Researcher: The target is a ThiS family protein from Planctomycetaceae: MPRVFIPPHVRRLVDGQKQIEVEGSTVEKLVSNLDAQYPGVREVLCLDGALKPGLAVAVDGSMSNRGLHQSVKQESEVHFLPAVGGG

The starting nanobody, numbered sequentially along its chain, is: QVQLQESGGGVVGPGGSLRLACAFSGRIDDEAVFAWFRQTPGEERDFVAAIVSAFGTTSYGDFVEGRFTITRDNAKNTVNLQMNFLKPEDTADYYCAAGNYDDSYDYYDYWGQGTQVTVSS

The predicted pose of the binder on its target:
Amino acid sequence: MPRVFIPPHVRRLVDGQKQIEVEGSTVEKLVSNLDAQYPGVREVLCLDGALKPGLAVAVDGSMSNRGLHQSVKQESEVHFLPAVGGG
Amino acid sequence: QVQLQESGGGVVGPGGSLRLACAFSGRIDDEAVFAWFRQTPGEERDFVAAIVSAFGTTSYGDFVEGRFTITRDNAKNTVNLQMNFLKPEDTADYYCAAGNYDDSYDYYDYWGQGTQVTVSS
């Protein structure tokens, strides 16, 4: 299963866990499945069907502009990072 | 308050290497994210690399293609970017940034002044 690394501001929603194995073939599916187990996670990470402004995602150490649409492999590691903010 | 200062920029031929350093001072959250960005005139900043202090893990922009390595030296209070196999398109101002990983989550709050890297063709 893909391993999702939980940023600190989400951890109280997931019982303090720093990493969670979650099924999914895209970042969007990982977030949906994580939210199904831990209600509220989607609302913290996403806005209007995209990652929140100021949030980015890296899969296997690679960040791209695809955001939630990034493909995820069975053994992938997924990190959420701050993006370049507006100030 | 955190202060960041980049160094190590310069002029190098294609295929060359440079090592950028980012010295930081002040209170650093042990969950902080340190990152390098780059910018050419008239363009938005591009993400280069990040190191997530909470996990000790790293991430890179697509264009890096395994050529750069971000590391943190806790003894020296620096975050370093080793850049190998440099190309003319790597020419840019490089900025170090630091952000709170556990706060209102939309930024790098602290930025250095930048260091210029020029790869001559």
């Amino acid at each position: 299963m893909p391993r999702v690394f939980i940023p600190p501001h989400v951890r109280r929603l997931v019982d303090g866990q720093k990493q969670i194995e979650v099924e999914g073939s895209t970042v969007e599916k990982l977030v949906s499945n994580l939210d199904a187990q831990y209600p509220g996670v989607r609302e913290v990470l996403c806005l209007d069907g995209a990652l929140k402004p100021g949030l980015a995602v890296a899969v296997d150490g690679s960040m791209s502009n695809r955001g939630l649409h990034q493909s995820v492999k069975q053994e992938s590691e997924v990190h959420f990072l701050p993006a370049v903010g507006g100030g | 308050q955190v202060q960041l200062q980049e160094s190590g920029g310069g002029v190098v031929g294609p295929g060359g290497s440079l090592r950028l350093a980012c010295a930081f001072s002040g209170r650093i959250d042990d969950e902080a994210v340190f990152a390098w960005f780059r910018q050419t005139p008239g363009e938005e900043r591009d993400f280069v690399a990040a190191i997530v202090s909470a996990f000790g893990t790293t991430s890179y922009g697509d264009f890096v293609e395994g050529r750069f390595t971000i590391t943190r030296d806790n003894a020296k209070n620096t975050v370093n970017l080793q850049m190998n196999f440099l190309k003319p398109e790597d020419t840019a101002d490089y900025y170090c940034a630091a952000g709170n990983y556990d706060d209102s989550y939309d930024y790098y709050d602290y930025w250095g002044q930048g260091t210029q890297v020029t790869v001559s063709s």

Modeller: All structures and outcomes here come from prediction, and none is measured in an experiment.

Researcher: The first mutant changes the binder's glutamate 31 to aspartate and aspartate 106 to serine. Glu31, in CDR1, packs on the target's Pro8 and forms a salt bridge with Arg11. Asp106, in CDR3, only grazes target Gly54, Gly85 and Gly86. What happens?

Modeller: The modelled interface deteriorates, so the starting design remains our template. The mutant cannot be placed reliably on the target. Aspartate may be too short to reach Arg11 as glutamate does, but either replacement could be responsible.

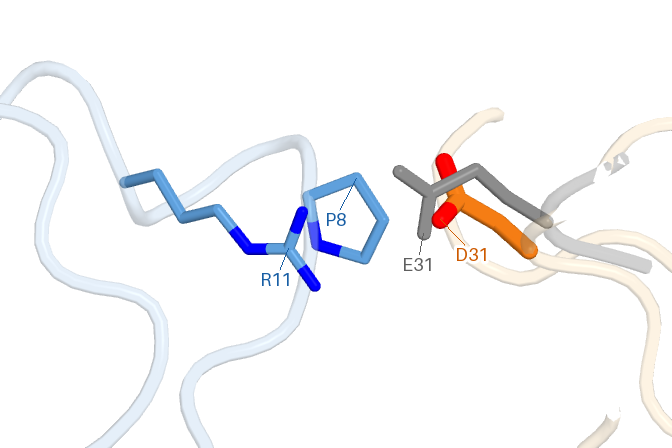
Glutamate 31 to aspartate near target Pro8 and Arg11, with the old side chain gray, the new one orange and target residues blue. Dashes in these pictures mark polar contacts in a single prediction; the description keeps to bonds found in a majority of the models.

Researcher: What about tyrosine 101 to tryptophan with aspartate 106 to glycine, both in CDR3? Tyr101 rests on the target's Pro7, Pro8 and Pro82 and hydrogen bonds to the Phe80 backbone.

Modeller: This pair improves the modelled interface and becomes the template. Trp101 gives up the hydrogen bond but keeps the prolines and also packs on target His9, Leu55, Phe80 and Leu81. Gly106 makes only light contact. The binder's Tyr107 gains target Pro53, and its Tyr108 gains a backbone hydrogen bond with Ala83. The larger ring plausibly covers this mostly nonpolar patch better, though the glycine may contribute too.

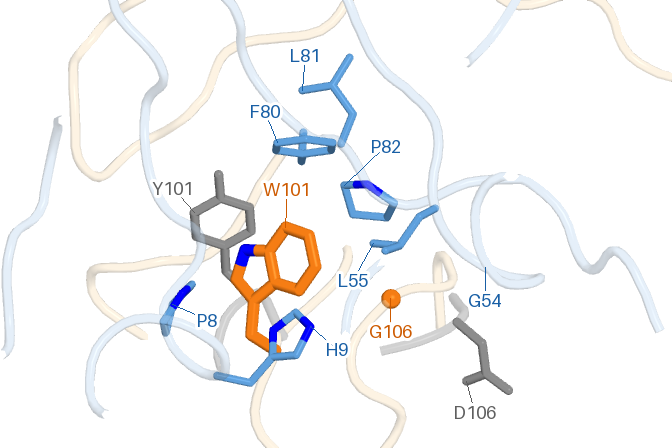
Tyrosine 101 to tryptophan and aspartate 106 to glycine, with target Pro8, His9, Leu55 and Phe80 to Pro82.

Researcher: In CDR2, Ser59 packs against the target's Gly61. How does serine 59 to valine fare?

Modeller: The modelled interface improves, and the template takes the valine. It touches target Ala58, Met63 and Leu81 as well as Gly61, suggesting that a small hydrophobic side chain suits these neighbours better than a hydroxyl. The binder's Val52 picks up Leu81 and its Phe55 picks up His79, although Tyr108 loses its new backbone bond.

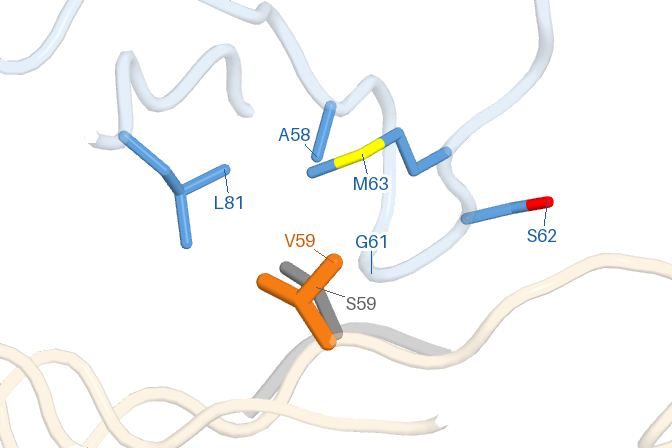
Serine 59 to valine beside target Ala58, Gly61, Met63 and Leu81.

Researcher: So Val52, also in CDR2, now leans on target Leu81. And valine 52 to isoleucine?

Modeller: That improves the modelled interface and is carried forward. Ile52 packs on the target's His79 instead, while the binder's framework Phe47 takes over the Leu81 contact from Val59. The extra carbon probably makes for a snugger fit against this target strand.

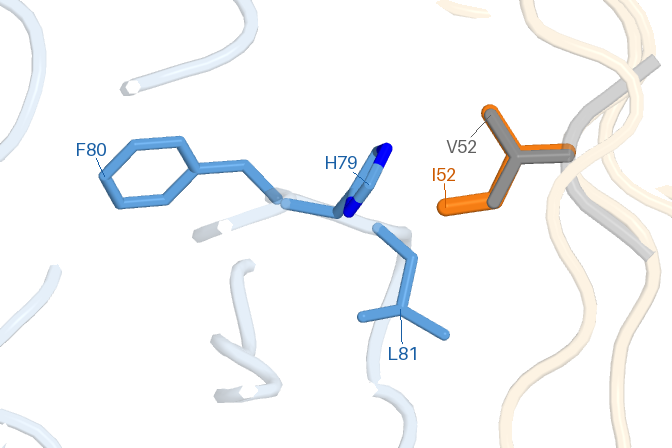
Valine 52 to isoleucine against target His79, Phe80 and Leu81.

Researcher: Val59 still contacts target Ala58, Gly61 and Met63. What does valine 59 to histidine do?

Modeller: The modelled interface deteriorates, so valine stays. His59 reaches the target's His79 and Leu81 but leaves Met63. The binder's Phe47 also loses Leu81, and its Tyr105 loses His9. A bulkier, polar ring seems to disturb packing that valine supports.

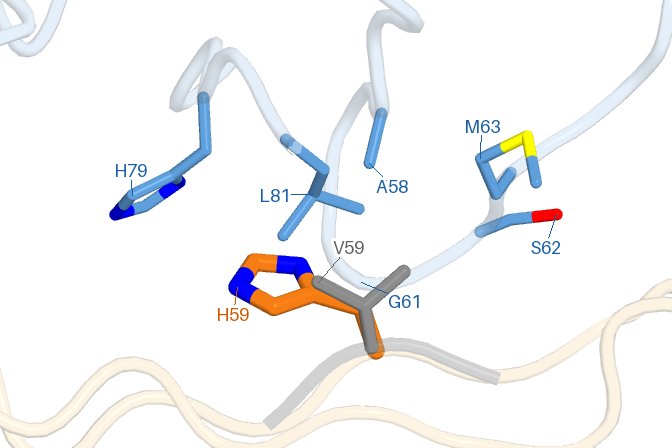
Valine 59 to histidine among target Ala58, Gly61, Met63, His79 and Leu81.

Researcher: Next is tyrosine 105 to leucine in CDR3, where the tyrosine packs on target His9.

Modeller: The modelled interface is essentially unchanged, and the template keeps tyrosine. Leu105 packs on His9 too, so neither the ring nor its hydroxyl appears necessary.

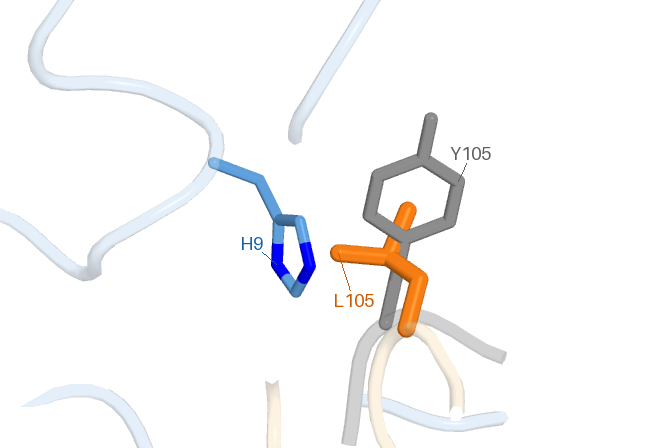
Tyrosine 105 to leucine next to target His9.

Researcher: Consider alanine 54 to isoleucine in CDR2 with glycine 99 to aspartate in CDR3. The binder's Ala54 just brushes target Arg11, and Gly99 has no consistent contact.

Modeller: Together they improve the modelled interface, and both enter the template. Ile54 lightly touches the target's Arg11 and Lys18, while Asp99 packs on its Pro82. Aspartate might fill a gap or steady the loop, since it is less flexible than glycine, but the two contributions cannot be separated.

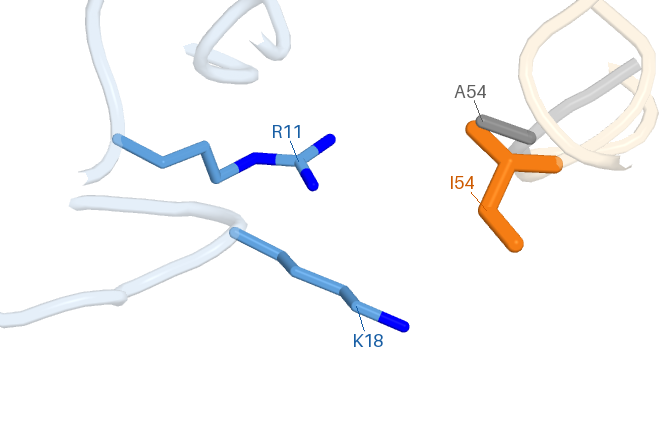
Alanine 54 to isoleucine near target Arg11 and Lys18.

Researcher: With Asp99 against target Pro82, what comes of aspartate 99 to asparagine?

Modeller: The modelled interface deteriorates, and aspartate is retained. Asn99 still packs on Pro82, but the binder's Trp101 loses target Leu81. These side chains are similar in shape, so the charge may matter, although no salt bridge with the target explains why.

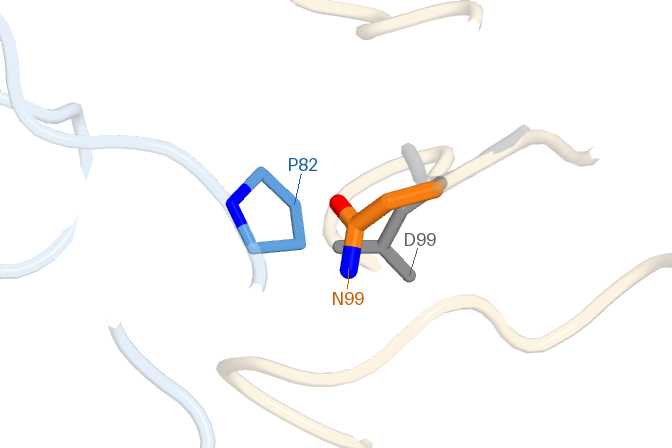
Aspartate 99 to asparagine beside target Pro82.

Researcher: Back in CDR2, take isoleucine 52 to threonine and phenylalanine 55 to histidine. Both original residues pack on target His79, and Phe55 also covers Phe5 and Lys18.

Modeller: Here the modelled interface deteriorates sharply, and neither is kept. Thr52 only skims target Leu81, His55 has no stable contact, and the binder's Phe47 loses Leu81. Making both positions more polar probably strips hydrophobic cover from the target's strands, though I cannot say which costs more.

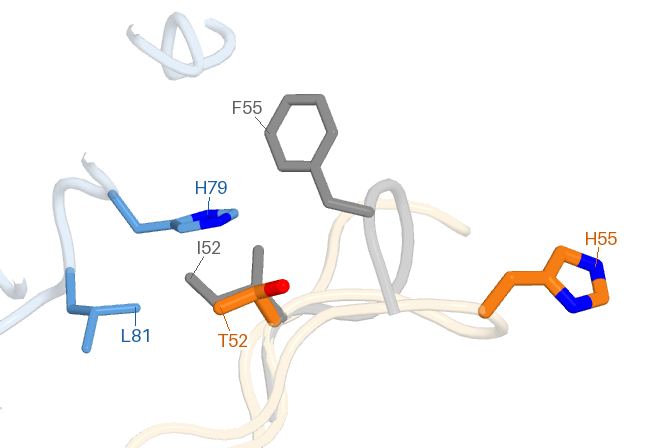
Isoleucine 52 to threonine and phenylalanine 55 to histidine near target His79 and Leu81, with the old binder laid onto the new pose.

Researcher: What of threonine 57 to tyrosine with tyrosine 107 to valine? Thr57, in CDR2, packs on and hydrogen bonds to target His79. Tyr107, in CDR3, lies on target Pro53, Gly54, Val84 and Gly85, with a backbone hydrogen bond to Gly54.

Modeller: The template stands, because the modelled interface deteriorates. Tyr57 packs on the target's Phe5 and His79 without the hydrogen bond, and the binder's Phe55 loses Phe5, Lys18 and His79. Val107 merely grazes target Pro82. The new ring may displace Phe55, while valine looks too small to span both target loops.

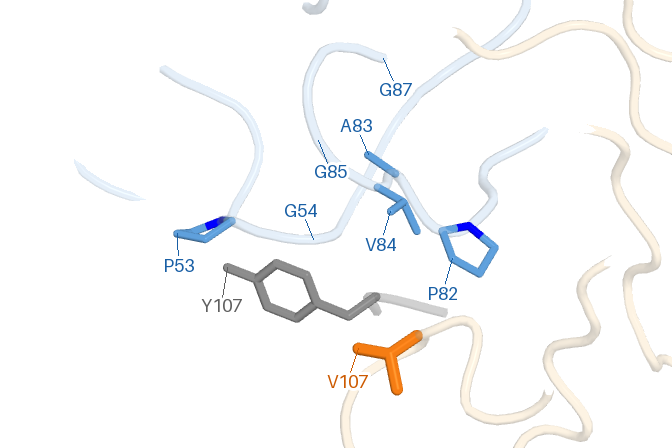
Tyrosine 107 to valine near target Pro53, Gly54, Pro82, Val84 and Gly85.

Researcher: Another mutant pairs tyrosine 107 to arginine with tyrosine 108 to proline. Tyr107 sits as before, and Tyr108 packs on target Pro82 and Ala83 and hydrogen bonds to the Pro82 backbone.

Modeller: The modelled interface deteriorates severely, so both tyrosines stay. Arg107 finds no lasting contact, Pro108 hardly touches Ala83, and the binder's Phe47 loses target Leu81. Flat rings likely suit this exposed target backbone, and proline may also distort CDR3.

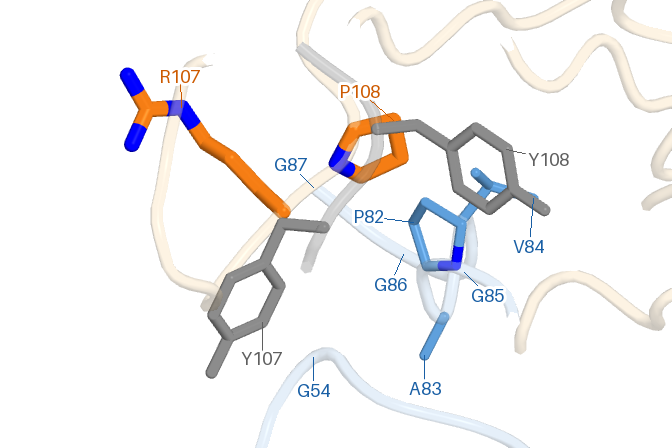
Tyrosine 107 to arginine and tyrosine 108 to proline, with target Gly54 and Pro82 to Gly87.

Researcher: In the current template, Tyr105 only brushes target Gly54 and Leu55. How about tyrosine 105 to histidine?

Modeller: There is no appreciable change in the modelled interface, and the template is left alone. His105 makes no steady contact. Together with the leucine result, this suggests a peripheral position.

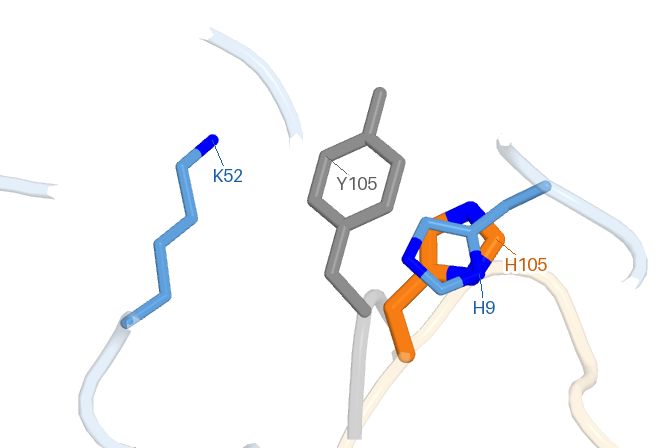
Tyrosine 105 to histidine, shown with target His9 and Lys52.

Researcher: And aspartate 99 to tryptophan, at the position that packs on target Pro82?

Modeller: A large deterioration of the modelled interface follows, so Asp99 remains. Trp99 still touches Pro82, and the binder's Phe37, Ile52 and Trp111 gain target Ala83, Leu81 and Gly85, respectively. However, its Glu31 loses Pro8, Val33 loses Pro82 and Phe55 loses Lys18. The bulky ring may shift the binder, and like asparagine it removes the charge.

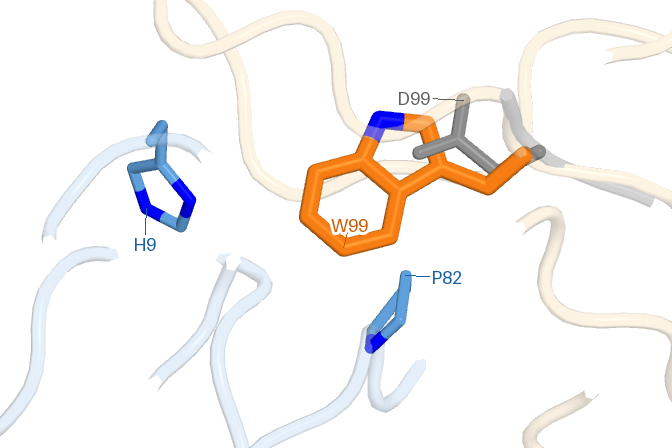
Aspartate 99 to tryptophan near target His9 and Pro82.

Researcher: Suppose we combine tyrosine 107 to asparagine with tyrosine 108 to phenylalanine. The first tyrosine spans the target's Gly54 and Val84 loops, and the second bonds to its Pro82 backbone.

Modeller: The modelled interface deteriorates, and the pair is dropped. Asn107 makes only glancing contacts. Phe108 keeps Pro82 but, lacking a hydroxyl, loses the hydrogen bond. In the binder's framework, Phe47 trades target Leu81 for Val84, and Tyr60 and Asp62 lose hydrogen bonds to Met63 and Ser62. Either the missing ring or the missing hydroxyl could unsettle the fit.

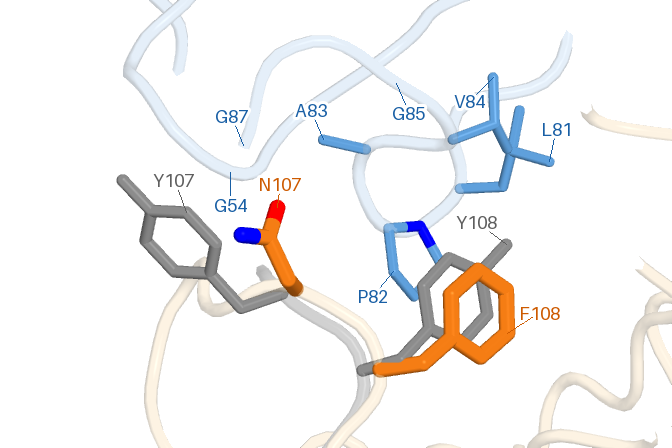
Tyrosine 107 to asparagine and tyrosine 108 to phenylalanine, with target Gly54 and Pro82 to Gly85.

Researcher: Val33, in CDR1, also packs on target Pro82. What does valine 33 to proline give?

Modeller: It makes the modelled interface deteriorate greatly, and valine is kept. Pro33 retains Pro82, and the binder's Phe37 and Arg45 gain contacts on the target's tail. But its Glu31 loses Pro8, and Ile52 and Phe55 lose His79. Proline's constrained backbone may misalign CDR1 and neighbouring CDR2.

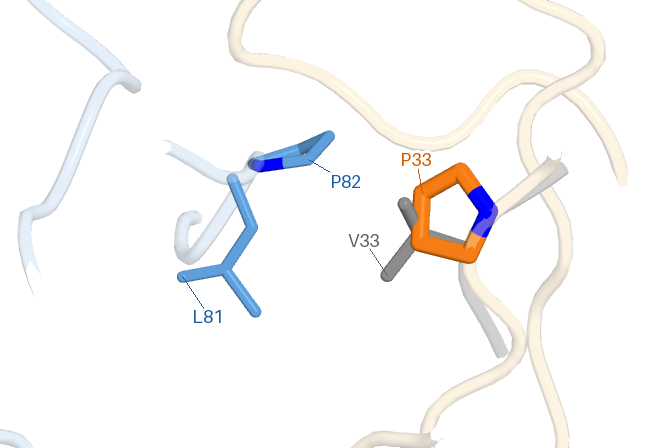
Valine 33 to proline beside target Leu81 and Pro82.

Researcher: What about tyrosine 105 to aspartate with tyrosine 108 to glutamate? Tyr105 grazes target Gly54 and Leu55, while Tyr108 holds Pro82 and Ala83.

Modeller: With these the modelled interface deteriorates, and the template is unchanged. Asp105 skims target Ala83 and Gly85, and Glu108 has no consistent contact. The binder's Tyr107 leaves Pro53 and Gly54 and takes over Tyr108's contacts, including the hydrogen bond. That hints that this spot favors a tyrosine, though the charge at 105 could also contribute.

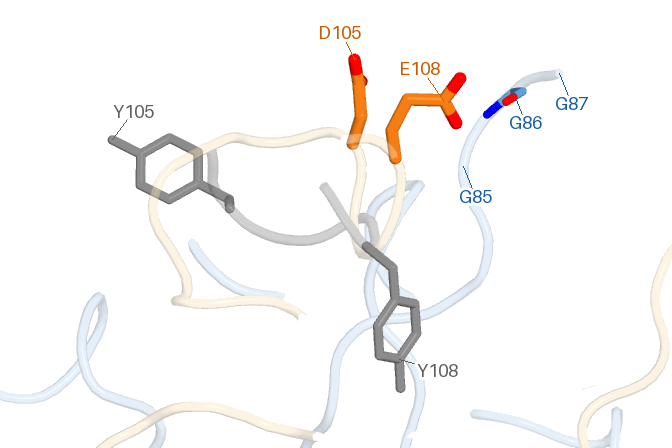
Tyrosine 105 to aspartate and tyrosine 108 to glutamate near target Gly85 to Gly87, with the old binder laid onto the new pose.

Researcher: Which design is best overall?

Modeller: The template carrying Ile52, Ile54, Val59, Asp99, Trp101 and Gly106. Its modelled interface is confidently predicted and greatly improved over the start: QVQLQESGGGVVGPGGSLRLACAFSGRIDDEAVFAWFRQTPGEERDFVAAIISIFGTTVYGDFVEGRFTITRDNAKNTVNLQMNFLKPEDTADYYCAADNWDDSYGYYDYWGQGTQVTVSS

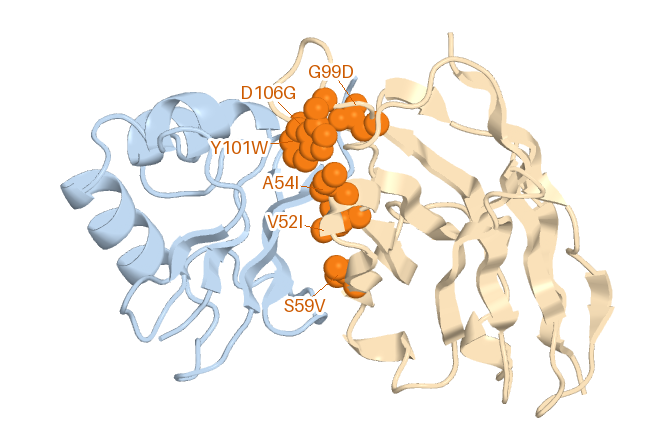
The whole final complex, with the target pale blue, the binder pale orange and side chains that differ from the start as orange spheres.

Researcher: What does this target want from a binder?

Modeller: The predictions favor nonpolar and aromatic packing around target His79 to Val84. On the binder, that means Trp101 over the proline-rich patch, Ile52 and Phe55 against His79, a compact Val59 by Ala58 and Met63, and Val33 and Asp99 at Pro82. Tyr107 and Tyr108 add rings and hydrogen bonds to the target backbone, though they and Phe55 are only ever replaced in pairs, and Trp101 also arrives in a pair.

The favored design also keeps the binder's Glu31 salt bridge to Arg11, its Thr57 hydrogen bond to His79, the framework packing of Phe37, Phe47 and Trp111, and the hydrogen bonds of Tyr60 and Asp62. Position 105 tolerates leucine or histidine. The predictions argue against proline at 33, histidine at 59, asparagine or tryptophan at 99, more polar residues at 52 and 55 together, and giving up the tyrosines at 107 and 108.